# Fitting a nanobody to thioredoxin

An exposed tryptophan sits beside the active-site cysteines of our target, thioredoxin from Gammaproteobacteria. What should a nanobody offer the surface around it?

Target sequence: MTNQVIKLNDQNFESLNKKDAKLVVRLWAEWCAPCQMMSPIYEQVADNLADENIIMGELNIDDFPSVAAKLAVRSIPTVVVFKNGKEINRSVGMMPAPELQALILKD

Starting nanobody: QVQLVETGGGLVQPGGSLRLSCTASGFTFDDYNDYWVRQAPGKGLEWLSEIIADTGATSYADSVKGRFTISRDNAKNTLYLQMNSLQPDDTAVYFCAKFPSGVDLSKRQPDYWGQGTQVTVSS

Predicted starting complex, target first:
């Protein structure tokens, strides 16, 4: 379950964003209640999409503030979807699994 | 000073029903949503249901959709969770909570939680 979500850092964020796959990034922090509530939802969606060409990652903004700043994150949780190294979708706030899955699959 | 107090937990047989209540005191924030969350033994917190503060729209986790109903009585400042068709996997401590769906980093908005009420589903 939880091993489908990659823990991102400042090094692998850049390299994974170069791959021929969608990169999904959830920005979160330990102290953030809606982030904590979203974690199992995000894991469920990662499991649901495991056969897709999609990399599901999460980034702790306290551990890696430079990546959060680069993405101009002002609220958490935030989900950002990248394709071909470019941001194509973004959503702020905790959401249910069907809504999150739709965000990720949208072109 | 904000307090949330859950009541209505207890022991119930499989297939049974319970209604949980969460009474709030001192709470006046319009932008905070209402939540029910549970924690089964040895597991993390699981979001169950939400009422959006300004619209009153409700949503549910797939695991409880169709069995659980969230509602709110604003006159009594009380949040409810009607739980039907309970199964052993529903055994958990149930919490009500109030927090925004997204936390603005410039504000560091606090979240509020009750102390929890135990629900045990067992023969």

No experiment stands behind these structures or binding outcomes; all are computed predictions. Numbering is sequential along each chain, without an antibody scheme.

The binder's CDR3 loop lies across target W31 and P34, making backbone hydrogen bonds to target R74, I76 and M94. Binder framework residues V37, L45 and W113 gather around target M37. Each mutant is made from the template, the best binder so far.

## CDR3 along the active site

Q: Binder V103 touches target W31 and P34, D111 touches target A33, G102 grazes the surface, and S106 has no lasting partner. Would G102E, V103I, S106D and D111N loosen the grip?

A: No, the predicted grip stays about the same, as does the template. E102 reaches target S75 and V92, and N111 hydrogen-bonds to target W31's backbone, but lost framework contacts may offset these gains.

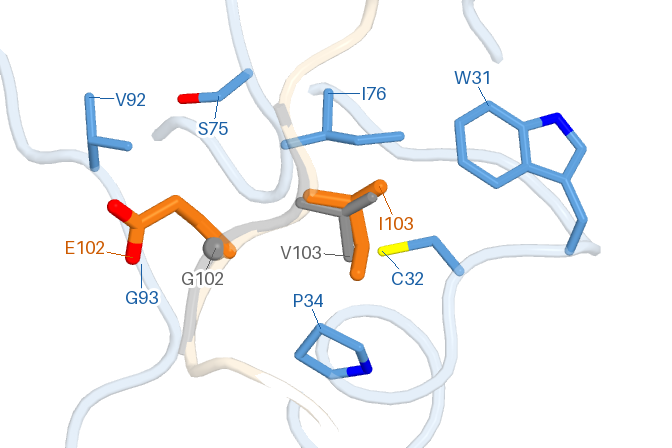
V103I and G102E near target W31, P34 and S75, with old side chains gray, new ones orange and target residues blue. These views use one predicted model apiece and draw its polar contacts as dashes; a bond that most other predictions lack is treated as absent in the text.

Q: Binder F99 covers target A33, P34 and M37, D104 brushes target R74, and R108 and D111 meet target W31 and A33. What would you expect from F99I, D104H, R108P and D111F?

A: Expect much weaker binding, with no reliable placement. A smaller residue at 99 and a proline constraining the loop are both suspects.

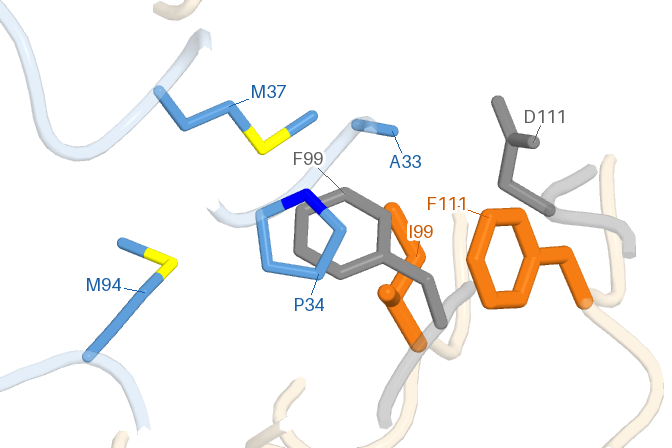
F99I and D111F near target A33, P34 and M37.

Q: Binder Y35, in CDR1, and S101 engage target M94, P100 skims target P34, and D111 touches target A33. Is binding better with Y35M, P100L, S101R and D111I?

A: No, it is predicted to be far worse. No dependable complex emerges, so contacts cannot identify the culprit.

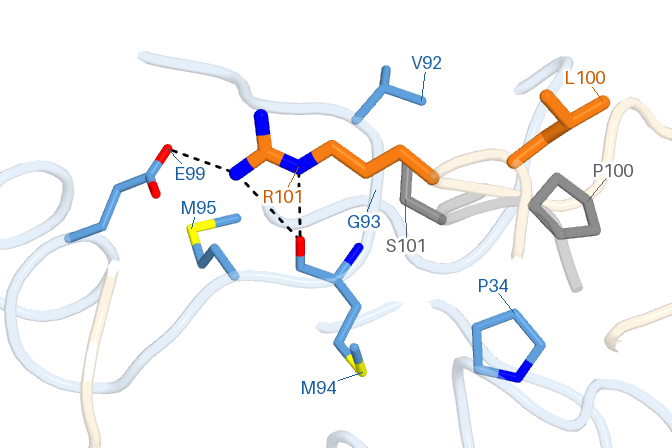
S101R and P100L near target P34, G93 and M94.

Q: Binder S101 bonds backbone to backbone with target M94, D104 grazes target R74 and S75, and D111 rests on target A33. What do S101H, D104Q and D111S do to affinity?

A: They raise predicted affinity, and this mutant becomes the template. H101 keeps the backbone bond, adds another hydrogen bond to target M94's backbone, and lies against target G93 and M94. Binder V103 also gains target C32. Q104 and S111 make only glancing contact, so histidine may be the contributor, although removing negative charges could matter too.

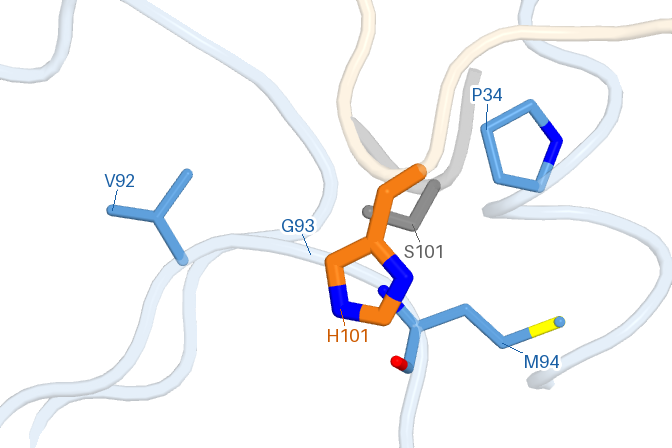
S101H beside target V92, G93 and M94.

Q: Binder H101 holds target G93 and M94, while P100 and G102 brush target P34. Would P100E, H101D and G102N cost grip?

A: Yes, the modelled grip loosens. N102 hydrogen-bonds to target S75, but D101 keeps only the backbone bond, and binder W47 leaves target M94 and P96. The lost packing probably outweighs the new bond.

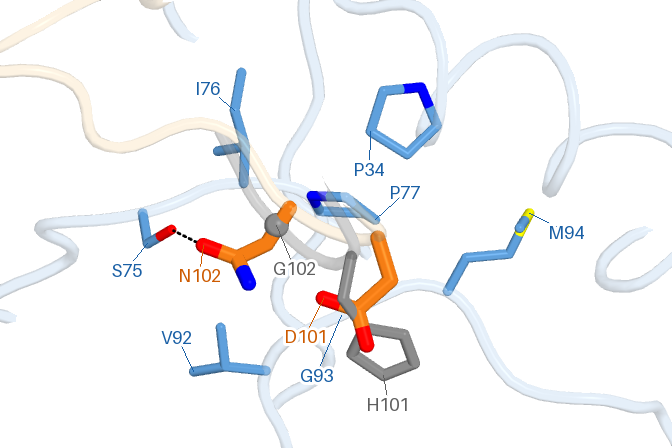
H101D and G102N near target S75, V92 and M94.

Q: Binder H101 again lies against target M94, with P100 and S111 skimming target P34 and A33. What should we expect from P100K, H101F and S111K?

A: Expect far weaker binding, without a convincing docked arrangement. Phenylalanine cannot make histidine's side-chain hydrogen bond, but the added positive charges may also be responsible.

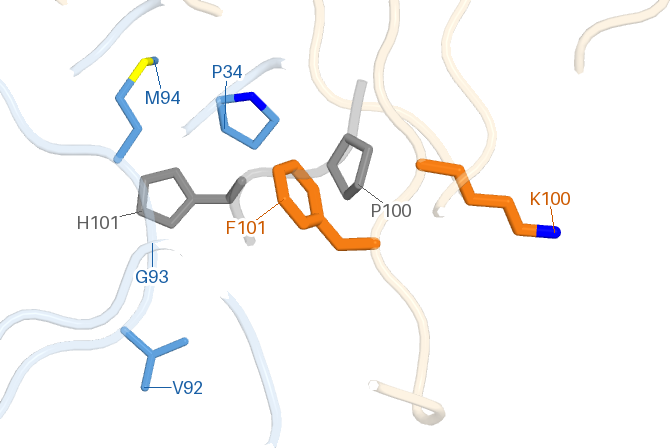
H101F and P100K, laid onto the template's pose, near target P34 and M94.

## The surface from target W31 to I76

Q: Binder L105 nestles among target W31, I61, R74 and I76, while G102 and S111 make faint contact. Does the nanobody bind better with G102D, L105D and S111F?

A: No, predicted binding is worse. The binder shifts, D105 and F111 find no stable partners, and L45 and F99 leave target M37. Aspartate probably suits this greasy patch poorly, since burying a charge means stripping away its water.

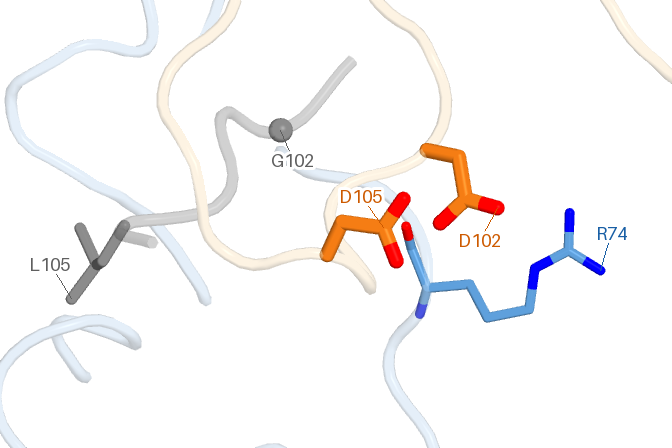
L105D and G102D near target R74, with the old binder laid onto the new pose.

Q: Binder F99 and V103 share target P34, S111 grazes target A33, and R108 lies on target W31 while forming a salt bridge with target D62. How do F99L, V103I, R108E and S111R affect affinity?

A: They sharply reduce predicted affinity. In a shifted pose, I103 moves to target I61 and V73, R111 meets target W31, and E108 disengages. Repulsion between that glutamate and target D62 may contribute.

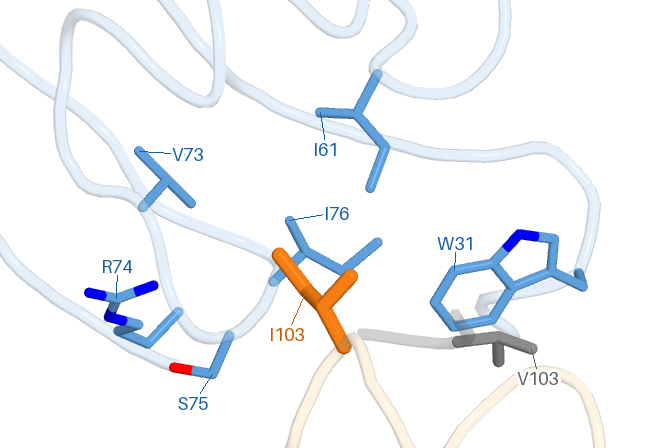
V103I near target I61, V73 and R74, with the old binder laid onto the new pose.

Q: Binder F99 touches target M37, Q104 brushes target R74, and L105 and R108 meet target W31. Would the grip slip with F99L, Q104M, L105F and R108L?

A: Yes, the predicted grip loosens greatly, leaving the placement uncertain. Hydrophobic side chains must also fit, and leucine cannot replace arginine's salt bridge; either could matter.

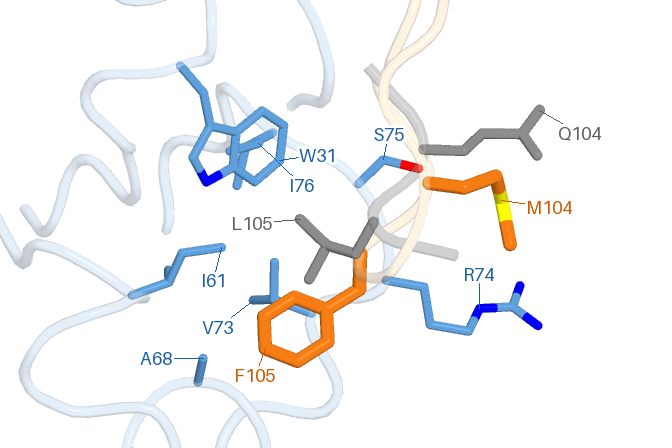
L105F and Q104M near target W31, I61 and R74.

## CDR1 and CDR3 around target M94

Q: Binder Y35 leans on target M94, G102 skims target P77, and L105 touches target I61. What do you expect of Y35N, G102E and L105F?

A: Expect much weaker binding, with no trustworthy pose. G102E also appears in our neutral mutant, which points tentatively toward the lost tyrosine ring or the bulk at 105.

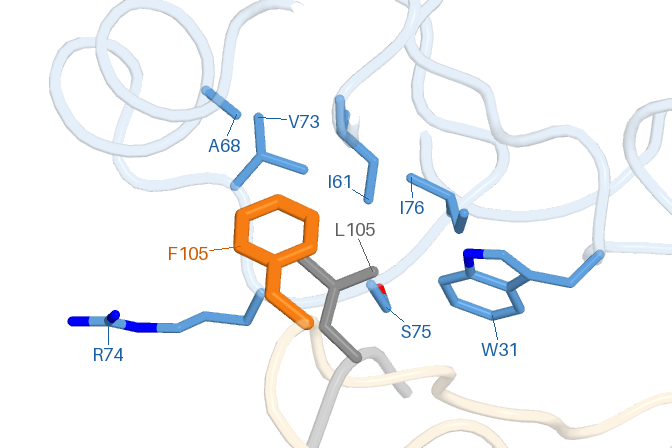
L105F among target W31, I61, V73 and I76.

Q: Binder Y35 and H101 contact target M94, and V103 fits against target W31, C32 and P34. Do Y35L, H101I and V103L improve binding?

A: No, computed binding is far worse, and the arrangement is unresolved. Losing both rings beside the methionine may hurt, as may leucine's different branching at 103.

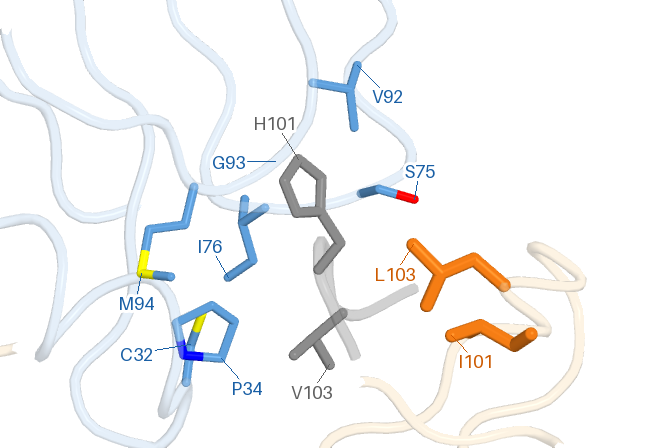
V103L and H101I, laid onto the template's pose, near target C32, I76 and M94.

Q: Binder Y35 meets target M94, R108 holds target W31 and D62, and P100 and S111 graze target P34 and A33. What happens to affinity with Y35N, P100Q, R108G and S111N?

A: Predicted affinity falls steeply, and no clear binding mode remains. Removing the tyrosine ring and the whole arginine side chain plausibly takes support from both sides of the site.

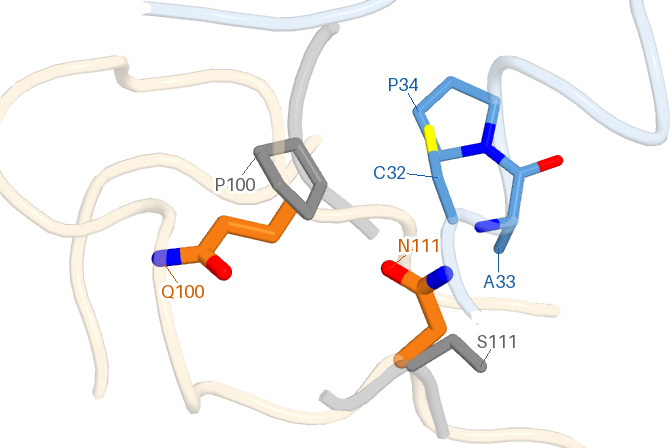
P100Q and S111N, laid onto the template's pose, near target C32, A33 and P34.

Q: Binder Y35, F99 and R108 touch target M94, M37 and W31 respectively, and G102 brushes target I76. Would Y35F, F99I, G102P and R108L weaken the hold?

A: Yes, the modelled hold is far weaker, with no credible placement. Tyrosine to phenylalanine is conservative, but proline may deny the loop a shape that glycine allows, and the salt bridge is unavailable.

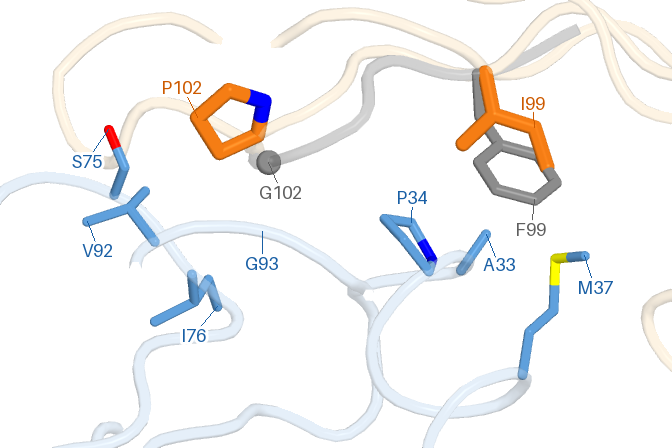
F99I and G102P near target P34, M37 and I76.

## CDR3 from target M37 to R74

Q: Binder H101 lies on target G93 and M94, L105 touches target W31 and I61, and S106 has no regular contact. What would you expect from H101S, L105I and S106E?

A: Expect stronger binding; this mutant becomes the template. I105 gives up target W31 for V73 and S75, keeping its backbone bond to target R74. S101 retains only its backbone bond, and E106 stays free. Isoleucine may fit this patch better, and histidine at 101 is evidently dispensable here.

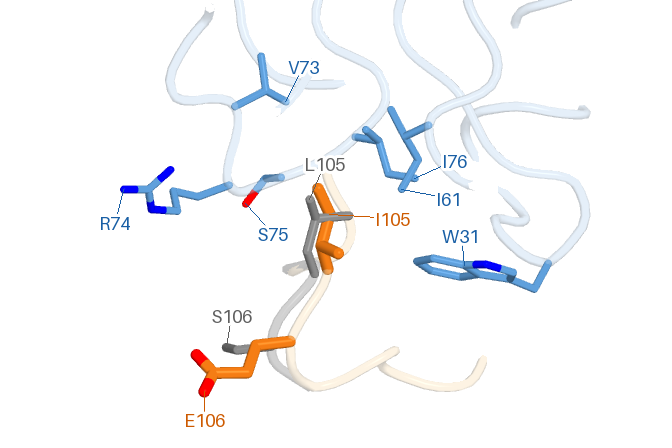
L105I and S106E near target I61, V73, R74 and S75.

Q: Binder S59, in CDR2, has no lasting contact, V103 touches target W31, C32 and P34, and R108 holds target W31 and D62. Is binding better with S59M, V103I and R108Y?

A: No, it is predicted to be far worse. M59 reaches target P96 and I103 keeps most of valine's contacts, but Y108 engages nothing steadily. Losing arginine's packing and charge pairing is the likeliest cause.

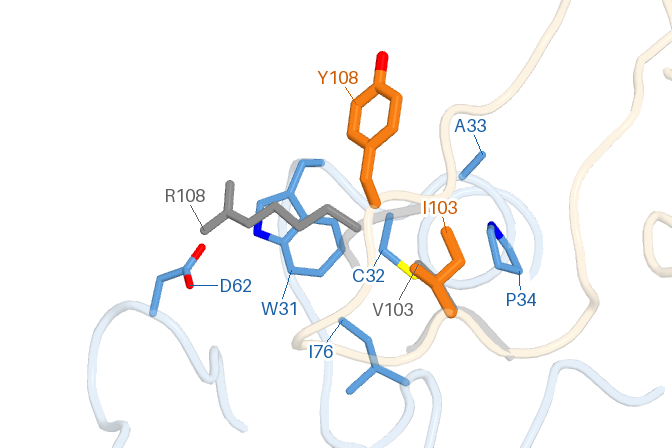
V103I and R108Y near target W31, P34 and D62.

Q: Binder F99 covers target A33, P34 and M37, P100 skims target P34, and S101 bonds to target M94's backbone. What do F99M, P100K and S101T do to affinity?

A: They greatly reduce predicted affinity. M99 keeps the same partners and T101 adds target G93, while V103 and I105 lose target C32 and S75. These modest differences do not explain so large a drop.

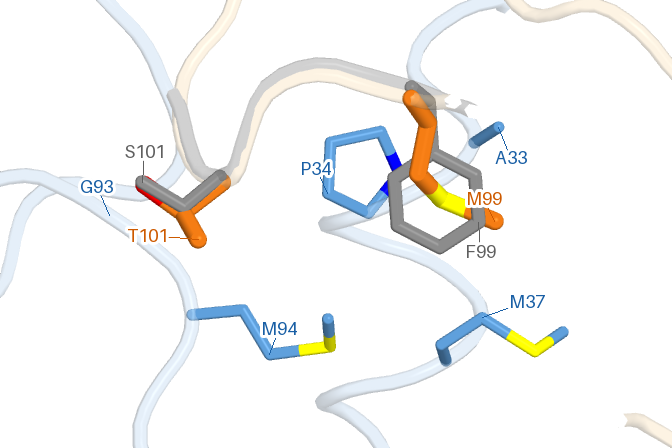
F99M and S101T near target P34, M37 and G93.

Q: Binder F29, in CDR1, has no stable target partner, F99 and V103 share target P34, and Q104 grazes target R74. Would F29D, F99W, V103I and Q104D loosen the grip?

A: No, the predicted grip tightens, giving a new template. W99 covers target A33, P34 and M37, D104 forms a salt bridge with target R74, and the binder's own D62 reaches target P98. I103 keeps its backbone bond, S101 loses its own, and D29 stays unengaged. The larger ring and the charge pair probably help, though neither is tested alone.

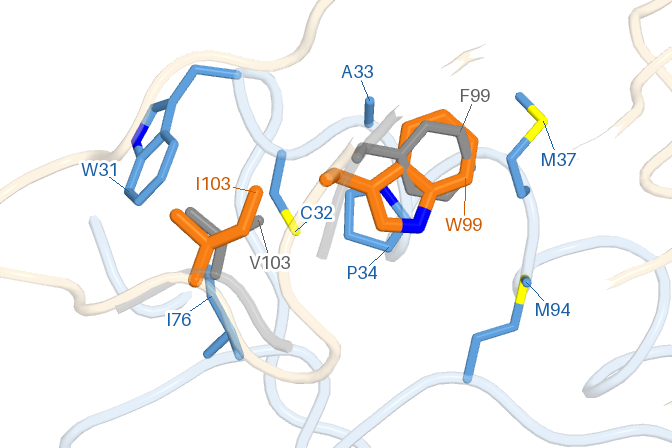
V103I and F99W near target W31, P34, M37 and I76.

## The whole interface

That template is the best design overall, predicted to bind far better than the start, with a confidently modelled interface. It carries F29D, F99W, V103I, L105I, S106E and D111S; positions 101 and 104 are back to their starting residues.

Final sequence: QVQLVETGGGLVQPGGSLRLSCTASGFTDDDYNDYWVRQAPGKGLEWLSEIIADTGATSYADSVKGRFTISRDNAKNTLYLQMNSLQPDDTAVYFCAKWPSGIDIEKRQPSYWGQGTQVTVSS

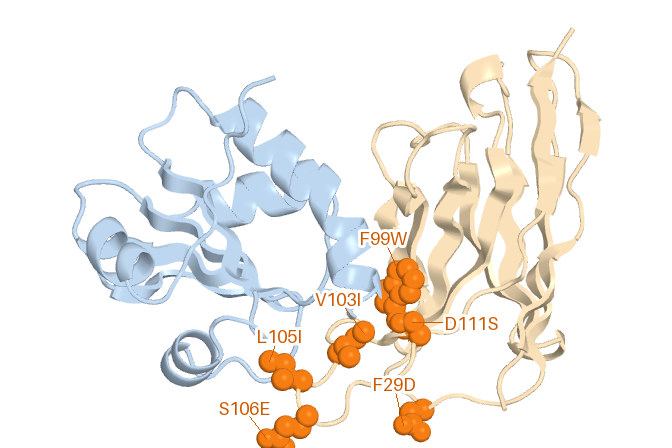
The final complex, with the target pale blue, the binder pale orange and side chains that differ from the start as orange spheres.

So what does this thioredoxin want? The predictions favor an aromatic residue at binder 99 over target A33, P34 and M37, and branched hydrophobic residues at 103 and 105, whose backbones bond to target I76 and R74. They favor arginine at 108, serving target W31 and D62 together, and accommodate aspartate at 104 opposite target R74. Binder Y35 and W47 cover target M94, while V37, L45 and W113 surround target M37.

Because the mutations come in groups, the warnings are inferences: the predictions favor keeping binder Y35, P100 and R108, and avoiding aliphatic replacements at 99 and aspartate or phenylalanine at 105.